# An antibody against a charged patch on a transcriptional regulator

The surface this antibody Fv covers is a short stretch of helix and its flanking loops on the target, a transcriptional regulator. It is rich in arginine and also presents lysine, histidine, glutamate and alanine.

Target sequence: MTSTLDQLKKQFDTPCPLVAEVRERYFSHIRTDRHLLREIKAGHIKITVTHLHRSVRTKPVIYLHHLADYLDAQATTAAA

Starting binder: VH: QITLKESGPTLVKPTQTLTLTCTVSGFSLTSYAVHWIRQPPGKALEWLGVIYLNGNKDYNAAFMSRLTITKDNSKNQVVLTMNNMDPVDTATYYCARGEYPHDAAAYWGQGTLVTVSS VL: DIQMTQSPSSLSASVGDRVTITCKASQDIDDELAWYQQKPGKAPKLLIYDATSRHTGVPDRFSGSGYGTDFTFTISSLQPEDIATYFCQQSYSDSETFGQGTKLEIK

Structure prediction before any mutation:
């Protein structure tokens, strides 16, 4: 059986897609990247966000293994 | 029967540290954010900060250097600490529950007046 | 910080009048704006969230509109119990801010 992480690797060209790319595919009900980042900061969405370079205005990313963990947790909660 | 209640000293001397406690009932601090807001007499509301479900915080930039918000989920308490109080900090202090998903505050405490005076 | 500017600072109106209060943000805040009513000696009461949505139990005469920087709060038919100060609040930034308030009186 193909793992969630294996499926995500087929969908994205990188191990750490941009928050914007993840939002479009998995959080399309959230209007902006800013709203998604606030939901994560508050603890409503339990995903680690990474800033790869502090001294440059780089956009934040989500590592696929963190997204996979989140998606698996949601499936377990929904099944219960 | 969601309630929030502010408690603490009503008189503080300049330079002292203010500590206020918001005691909540009818909801879990692991499910809702709690905000602190103040209002100087006859003036506008001032947002001070928020503590989120997971313990992360945001502060009003004007107060960041002297403001700390903490909580104890098991005691249903949120604590505001503000250092170096000044007479201009005289205000009614409120705690309020942020609603999910919009974070606007539907439930407020009654407020407590804190006077900063020699 | 995002500044919120309310207009007018005060107004008087008669029972039955349509009342309009505006709130202008110093930068784009999408729809992340709330409206509060505050009566003397009381905590604020939430009326509108997300710029346009009425909070549970808020009468139909209260409404909000706007997106981006310009927001409007309307009382369609003023009632005597609507005497209060009204505040807008943005929650778009990590440092939230209130408008200065609008005091509403009945003629």

Every structure and binding outcome here is a prediction from modelled complexes, not a measurement. Numbering runs sequentially along each chain. Binder residues always carry VH or VL, and residues without a chain label belong to the target.

## Round 1

Q: VL S93, in CDR-L3, only grazes target R34. Does VL S93->N strengthen the binder's hold?

A: No, predicted binding stays roughly where it was. The asparagine finds no lasting partner, and the starting binder remains the working design.

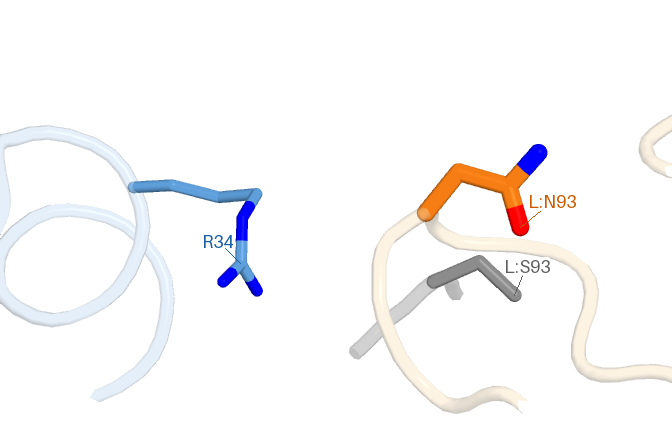
VL S93->N is shown near target R34, with the old side chain gray, the new one orange and the target blue. Only one of the repeated predictions is pictured each time, with dashes for its possible hydrogen bonds; some don't hold up in repeat predictions, and the text doesn't count them.

## Round 2

Q: VH N56 rests against target K41 and hydrogen-bonds to its backbone. VH Y100 hydrogen-bonds to E39 and lies against E39 and H44. Does VH N56->D with VH Y100->L at least match the working design?

A: No, it is predicted to fall far short and is dropped. The modelled binder finds no reliable placement, so contacts cannot tell us which replacement is responsible.

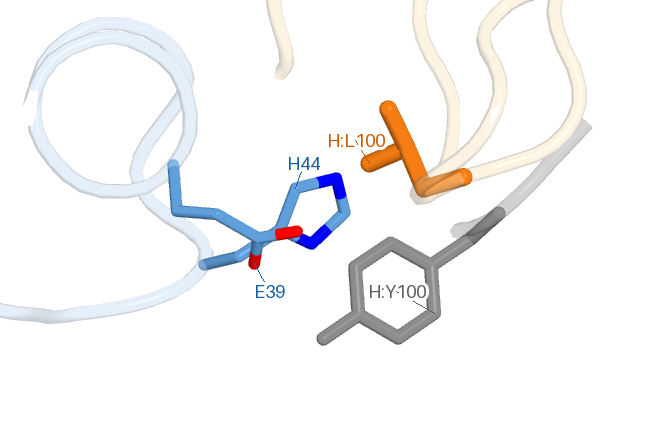
VH Y100->L is laid onto the earlier design's pose beside target E39 and H44.

## Round 3

Q: VL D30, in CDR-L1, brushes target T32 and H35. Suppose VL D30->V were present. Would binding be poorer?

A: No, it is predicted to be about as good. Valine settles against T32 and VH Y52 against R38, without evident benefit. Aspartate stays.

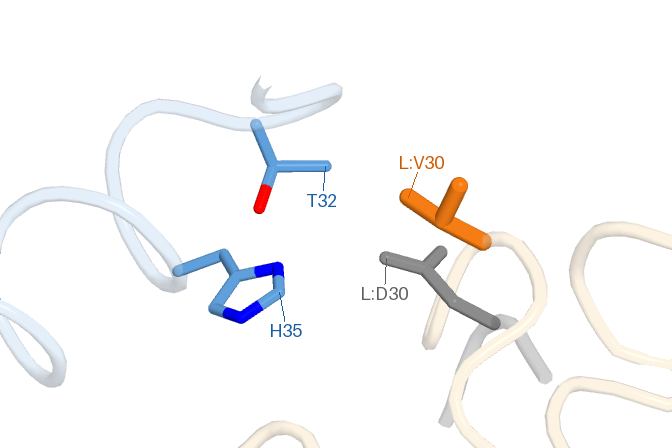
VL D30->V appears with target T32 and H35.

## Round 4

Q: Return to VL S93 and its faint contact with target R34. Does VL S93->A tighten binding?

A: No, computed binding hardly moves. Alanine makes no stable contact, suggesting that the serine hydroxyl contributes little in this design. Serine is retained.

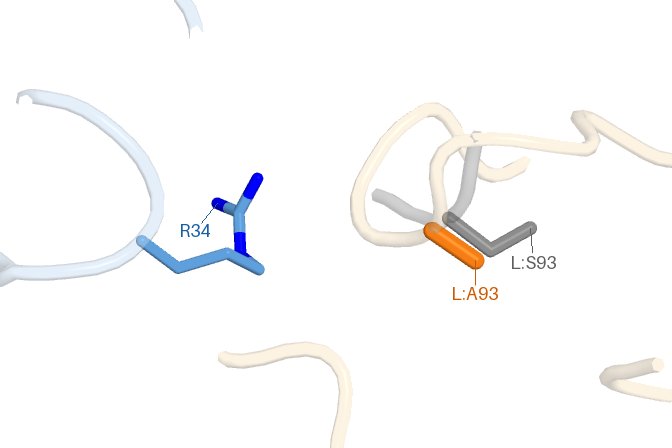
VL S93->A appears with target R34.

## Round 5

Q: VL E32, in CDR-L1, forms a salt bridge with target R38 and both touches and hydrogen-bonds to H35. We need a binder at least as good as the working design. Does VL E32->D clear that bar?

A: Yes, the prediction surpasses it, and this becomes the working design. Aspartate keeps the H35 contacts but pairs with R31 and R34 instead of R38. VL D30 also pairs with R34, while the backbones of VL Y92 and VL S93 bond to R38. The shorter acid probably fits this arginine cluster better, leaving R38 to CDR-L3.

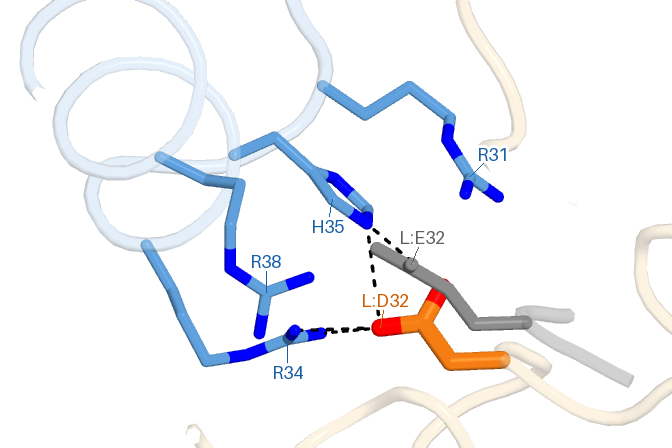
VL E32->D is shown among target R31, R34, H35 and R38.

## Round 6

Q: VH Y100 hydrogen-bonds to target E39, and the VL S91 backbone to R38. Suppose VH Y100->F and VL S91->Y were present. Would binding suffer?

A: Yes, the model gives a poorer binder, and neither is kept. Phenylalanine still lies against E39 and H44 but lacks the hydroxyl for the hydrogen bond. VL Y91 preserves the backbone bond. The missing hydroxyl may be the cost, though the added VL bulk could also matter.

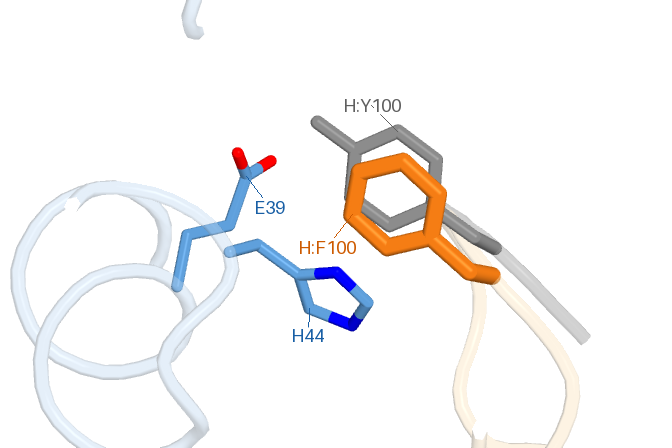
VH Y100->F appears with target E39 and H44.

## Round 7

Q: VH P101 grazes target E39, while VL D32 engages R31, R34 and H35. Do VH P101->R and VL D32->Q strengthen the hold?

A: No, predicted binding weakens, so both are discarded. The arginine finds no steady partner, and glutamine holds H35 but loses the salt bridges. VH Y100 also lets go of E39. Removing an acid beside target arginines plausibly hurts, but the two effects cannot be separated.

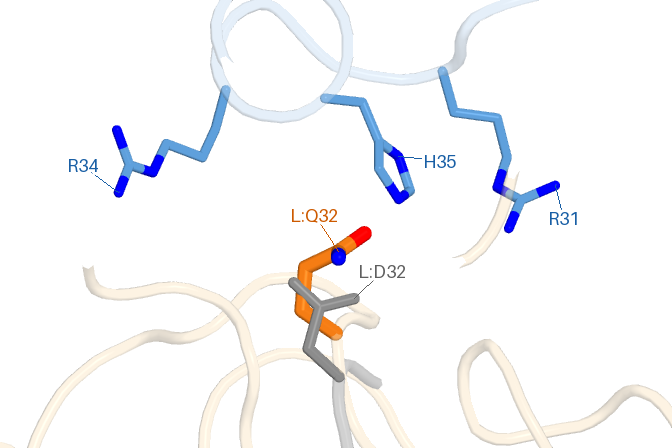
VL D32->Q is shown with target R31, R34 and H35.

## Round 8

Q: VH L53, in CDR-H2, nestles against target A42 and H44 and shares a backbone hydrogen bond with A42. Does VH L53->G measure up to the working design?

A: No, its computed binding falls far short, and leucine stays. Glycine loses these contacts, the binder shifts, and the bond from VH Y100 to E39 breaks. Leucine probably helps seat the VH loops, which a flexible glycine cannot do.

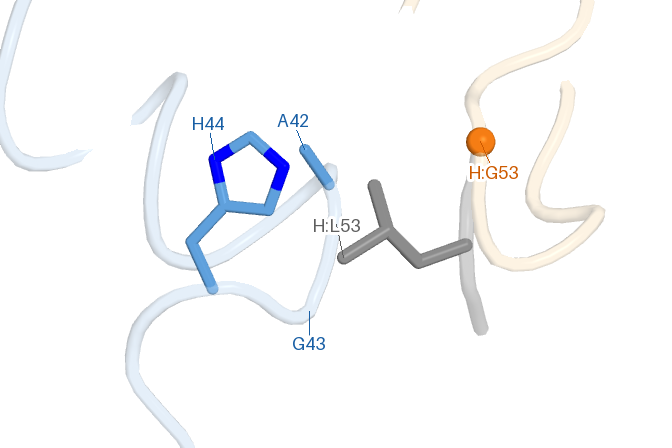
VH L53->G is shown with target A42, G43 and H44.

## Round 9

Q: VH H102, in CDR-H3, has no persistent contact with the target. Suppose VH H102->R were present. Would this be a poorer binder?

A: No, it is predicted to be a better one, and the replacement is carried forward. Arginine reaches H35, touching it and hydrogen-bonding to it, and VH D103 gains a bond to H44. These gains apparently outweigh placing a positive charge near R31, which loses its salt bridge with VL D32.

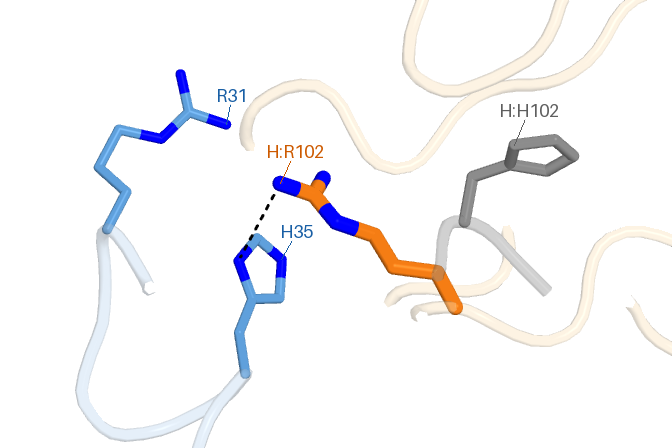
VH H102->R appears with target R31 and H35.

## Round 10

Q: VL S93 now bonds to target R38 through its backbone. Does VL S93->Q improve the grip?

A: No, predicted binding gets much weaker, so serine remains. The backbone bond survives, and VH D103 loses its bond to H44. That hardly explains so large a drop, especially since asparagine and alanine were tolerated in the starting binder.

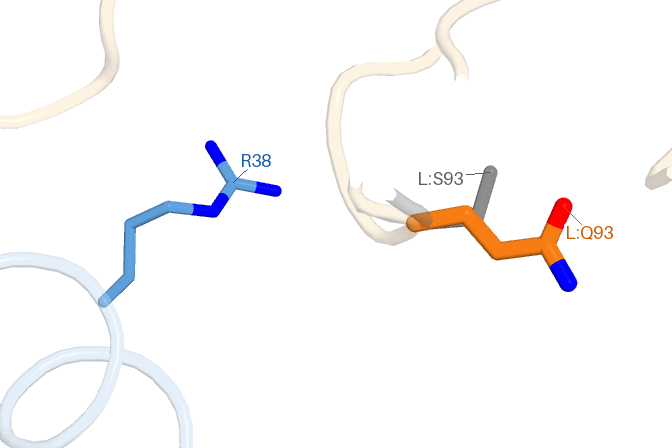
VL S93->Q appears with target R38.

## Round 11

Q: VL D31 forms a salt bridge with target R31. Is VL D31->T at least as good as the working design?

A: Yes, it matches it in the model, though it is not adopted. Threonine hydrogen-bonds to R31, and VL D32 loses its bridge to R34. New salt bridges, from VL D30 to R31 and VH R102 to E39, may compensate.

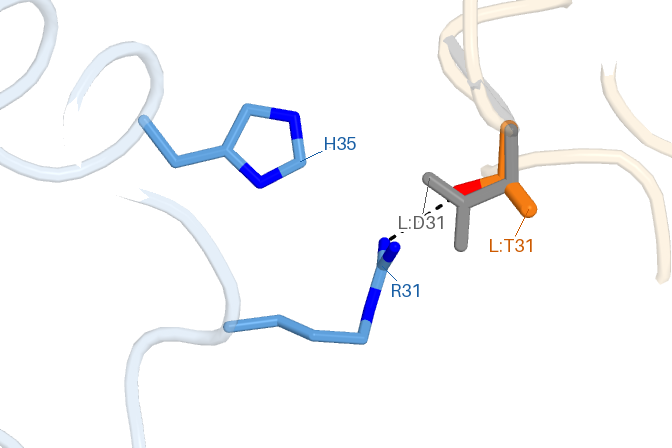
VL D31->T is shown with target R31 and H35.

## Round 12

Q: VH L53 contacts target A42 and H44, and VH Y100 contacts E39 and H44. Suppose we had VH L53->P and VH Y100->R. Would binding be poorer?

A: Yes, far poorer by prediction, and both are set aside. Proline keeps the packing but loses the backbone bond to A42. Arginine pairs with E39, yet VL salt bridges to R34 and R38 rearrange or vanish. Either replacement might disturb the fit.

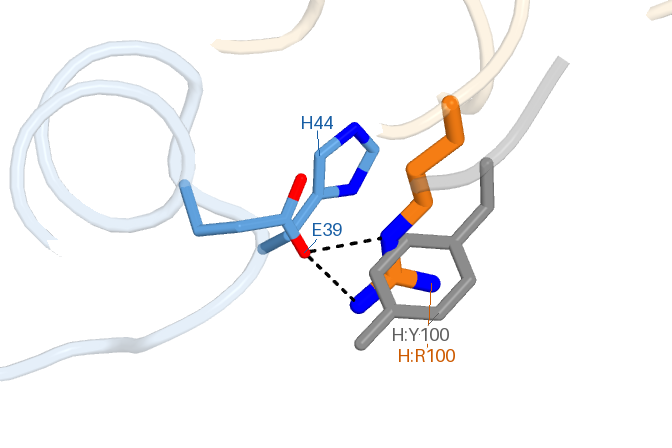
VH Y100->R appears with target E39 and H44.

## Round 13

Q: VH Y100 spans target E39 and H44, while VL D30 now only brushes R34. Do VH Y100->H and VL D30->Q strengthen binding?

A: No, modelled binding gets weaker, and neither is kept. Histidine touches H44 but loses E39, glutamine merely grazes T32, and VH R102 loses its bond to H35. The smaller ring's shorter reach may contribute, as may the lost acid.

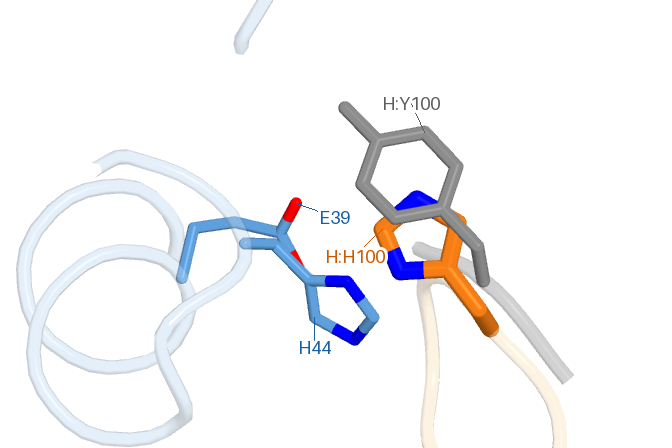
VH Y100->H is shown with target E39 and H44.

## Round 14

Q: VL D32 pairs with target R34 and holds H35. Does restoring the original residue, VL D32->E, keep pace with the working design?

A: No, it is predicted to fall far behind, so aspartate stays. Glutamate turns back to R38, leaving R34 and H35, and the CDR-H3 hydrogen bonds to H35 and H44 disappear. Since the charge is unchanged, side-chain length is the likely cause.

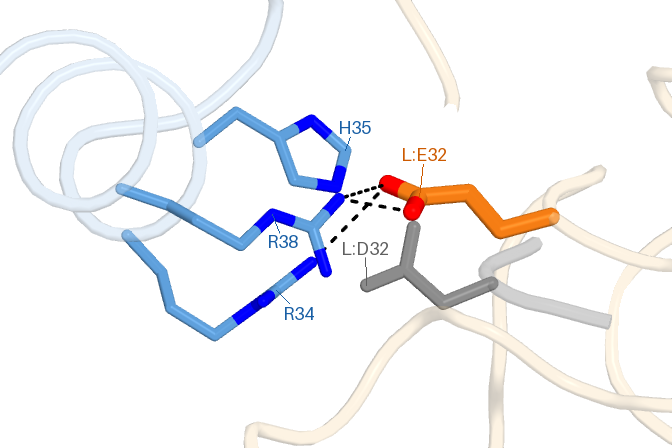
VL D32->E is shown with target R34, H35 and R38.

## Round 15

Q: VL H55, in CDR-L2, makes no sustained target contact. Suppose VL H55->F were present. Would binding suffer?

A: No, it is expected to be about as good as before. Phenylalanine makes no contact either, presumably because the position lies outside the interface. Histidine is retained.

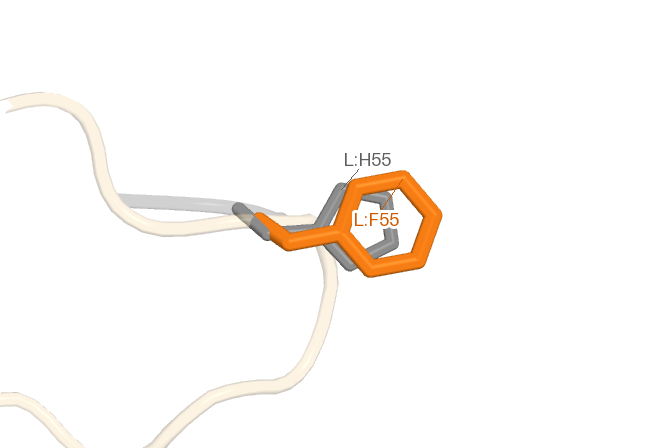
VL H55->F is shown with no target residue near enough to draw.

## Round 16

Q: VH Y100 still bonds to target E39 and rests against E39 and H44. Does VH Y100->W alone strengthen the hold?

A: No, computed binding weakens, and tyrosine stays. Tryptophan touches and hydrogen-bonds to both residues, but VH D103 loses its bond to H44. The larger ring may compete with that neighbour, although the contacts give no firm explanation.

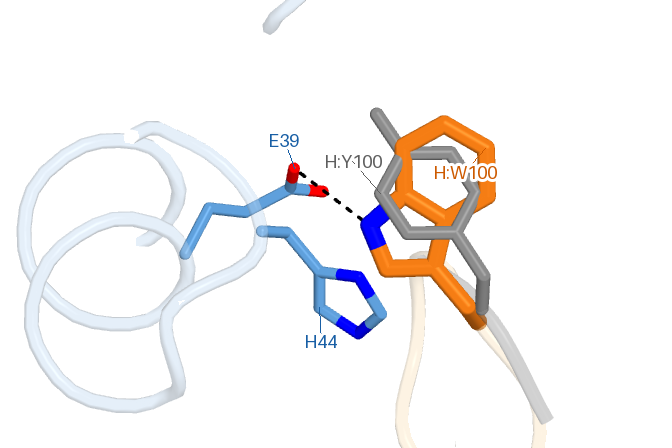
VH Y100->W appears with target E39 and H44.

## Round 17

Q: VH D103 hydrogen-bonds to target H44, and the VL S91 backbone to R38. Does VH D103->G with VL S91->K meet the working design's standard?

A: No, the prediction falls short, and both are dropped. Glycine gives up H44. Lysine keeps the backbone bond, but VL salt bridges to R34 and K41 are lost. Either the missing hydrogen bond or extra positive charge facing a basic surface could be responsible.

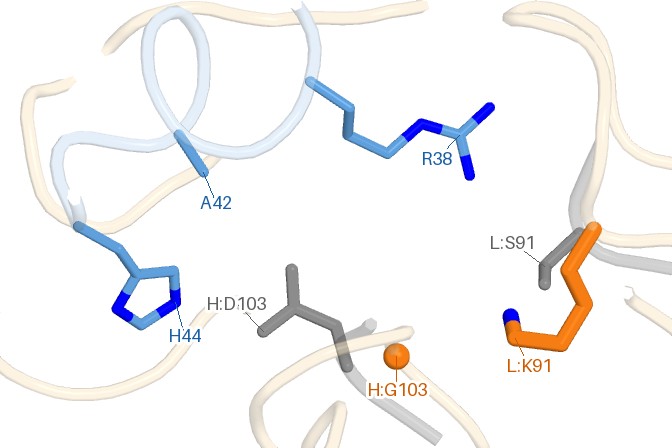
VL S91->K and VH D103->G are shown with target R38, A42 and H44.

## Round 18

Q: Neither VH A104, in CDR-H3, nor VL E96, in CDR-L3, steadily touches the target. Suppose VH A104->I and VL E96->R were present. Would this be a poorer binder?

A: No, it is predicted to be a better one, and both are kept. Isoleucine makes no lasting contact, and arginine sits near the like-charged R38. Elsewhere, VH N54, VH N56 and VH D103 gain packing against A42, K41 and H44 respectively, while VL Y92 loses its backbone bond to R34. The loops may settle better, but neither replacement can be credited alone.

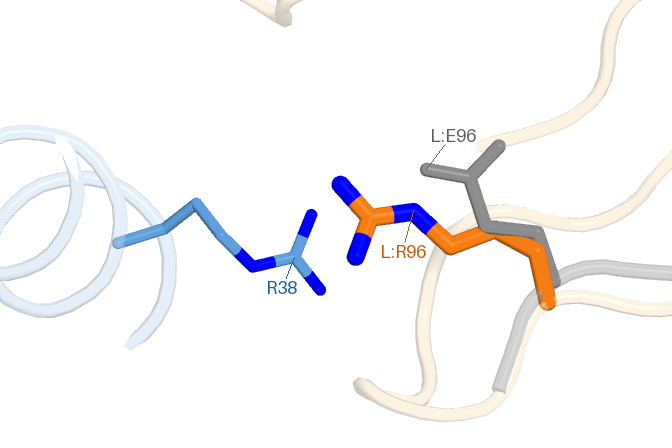
VL E96->R appears with target R38.

## What the target wants

The best design carries VL E32->D, VH H102->R, VH A104->I and VL E96->R. Its interface is confidently modelled, and its predicted binding is far better than the starting binder's.

Final binder: VH: QITLKESGPTLVKPTQTLTLTCTVSGFSLTSYAVHWIRQPPGKALEWLGVIYLNGNKDYNAAFMSRLTITKDNSKNQVVLTMNNMDPVDTATYYCARGEYPRDIAAYWGQGTLVTVSS VL: DIQMTQSPSSLSASVGDRVTITCKASQDIDDDLAWYQQKPGKAPKLLIYDATSRHTGVPDRFSGSGYGTDFTFTISSLQPEDIATYFCQQSYSDSRTFGQGTKLEIK

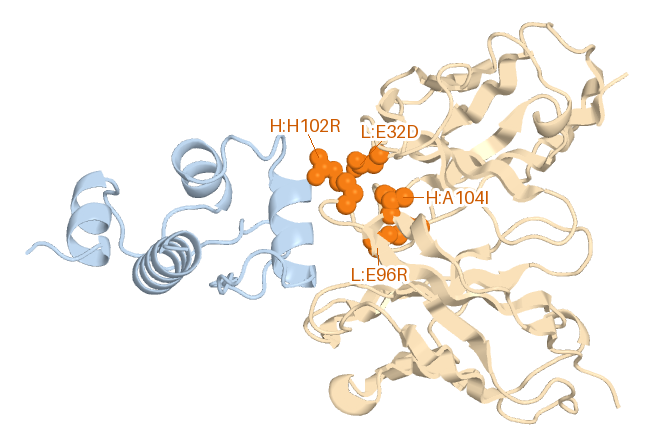
The final complex shows the target in pale blue, the binder in pale orange and the side chains that differ from the start as orange spheres.

The predictions favor acids facing the target's basic residues: VL D30 and VL D32 at R34, VL D31 at R31, VL D94 at R38 and K41, and VH D58 at K41. Short aspartate is clearly preferred at VL 32, whereas VL 30 and VL 31 each tolerate a neutral replacement. The backbone of VL 91 to 93 holds R38.

In VH, they favor leucine at 53 against target A42 and H44, tyrosine at 100 for E39 and H44, and arginine at 102 reaching H35. VH N54 and VH N56 bond to the target's backbone, and VH D103 to H44. VH I104 and VL R96 are supported only as a pair.

They disfavor glycine at VH 53, tryptophan at VH 100, glutamate at VL 32 and glutamine at VL 93, and every paired replacement involving VH Y100 also loses ground. Charge alone is an unreliable guide, since the best predicted design gains two arginines against an already positive surface.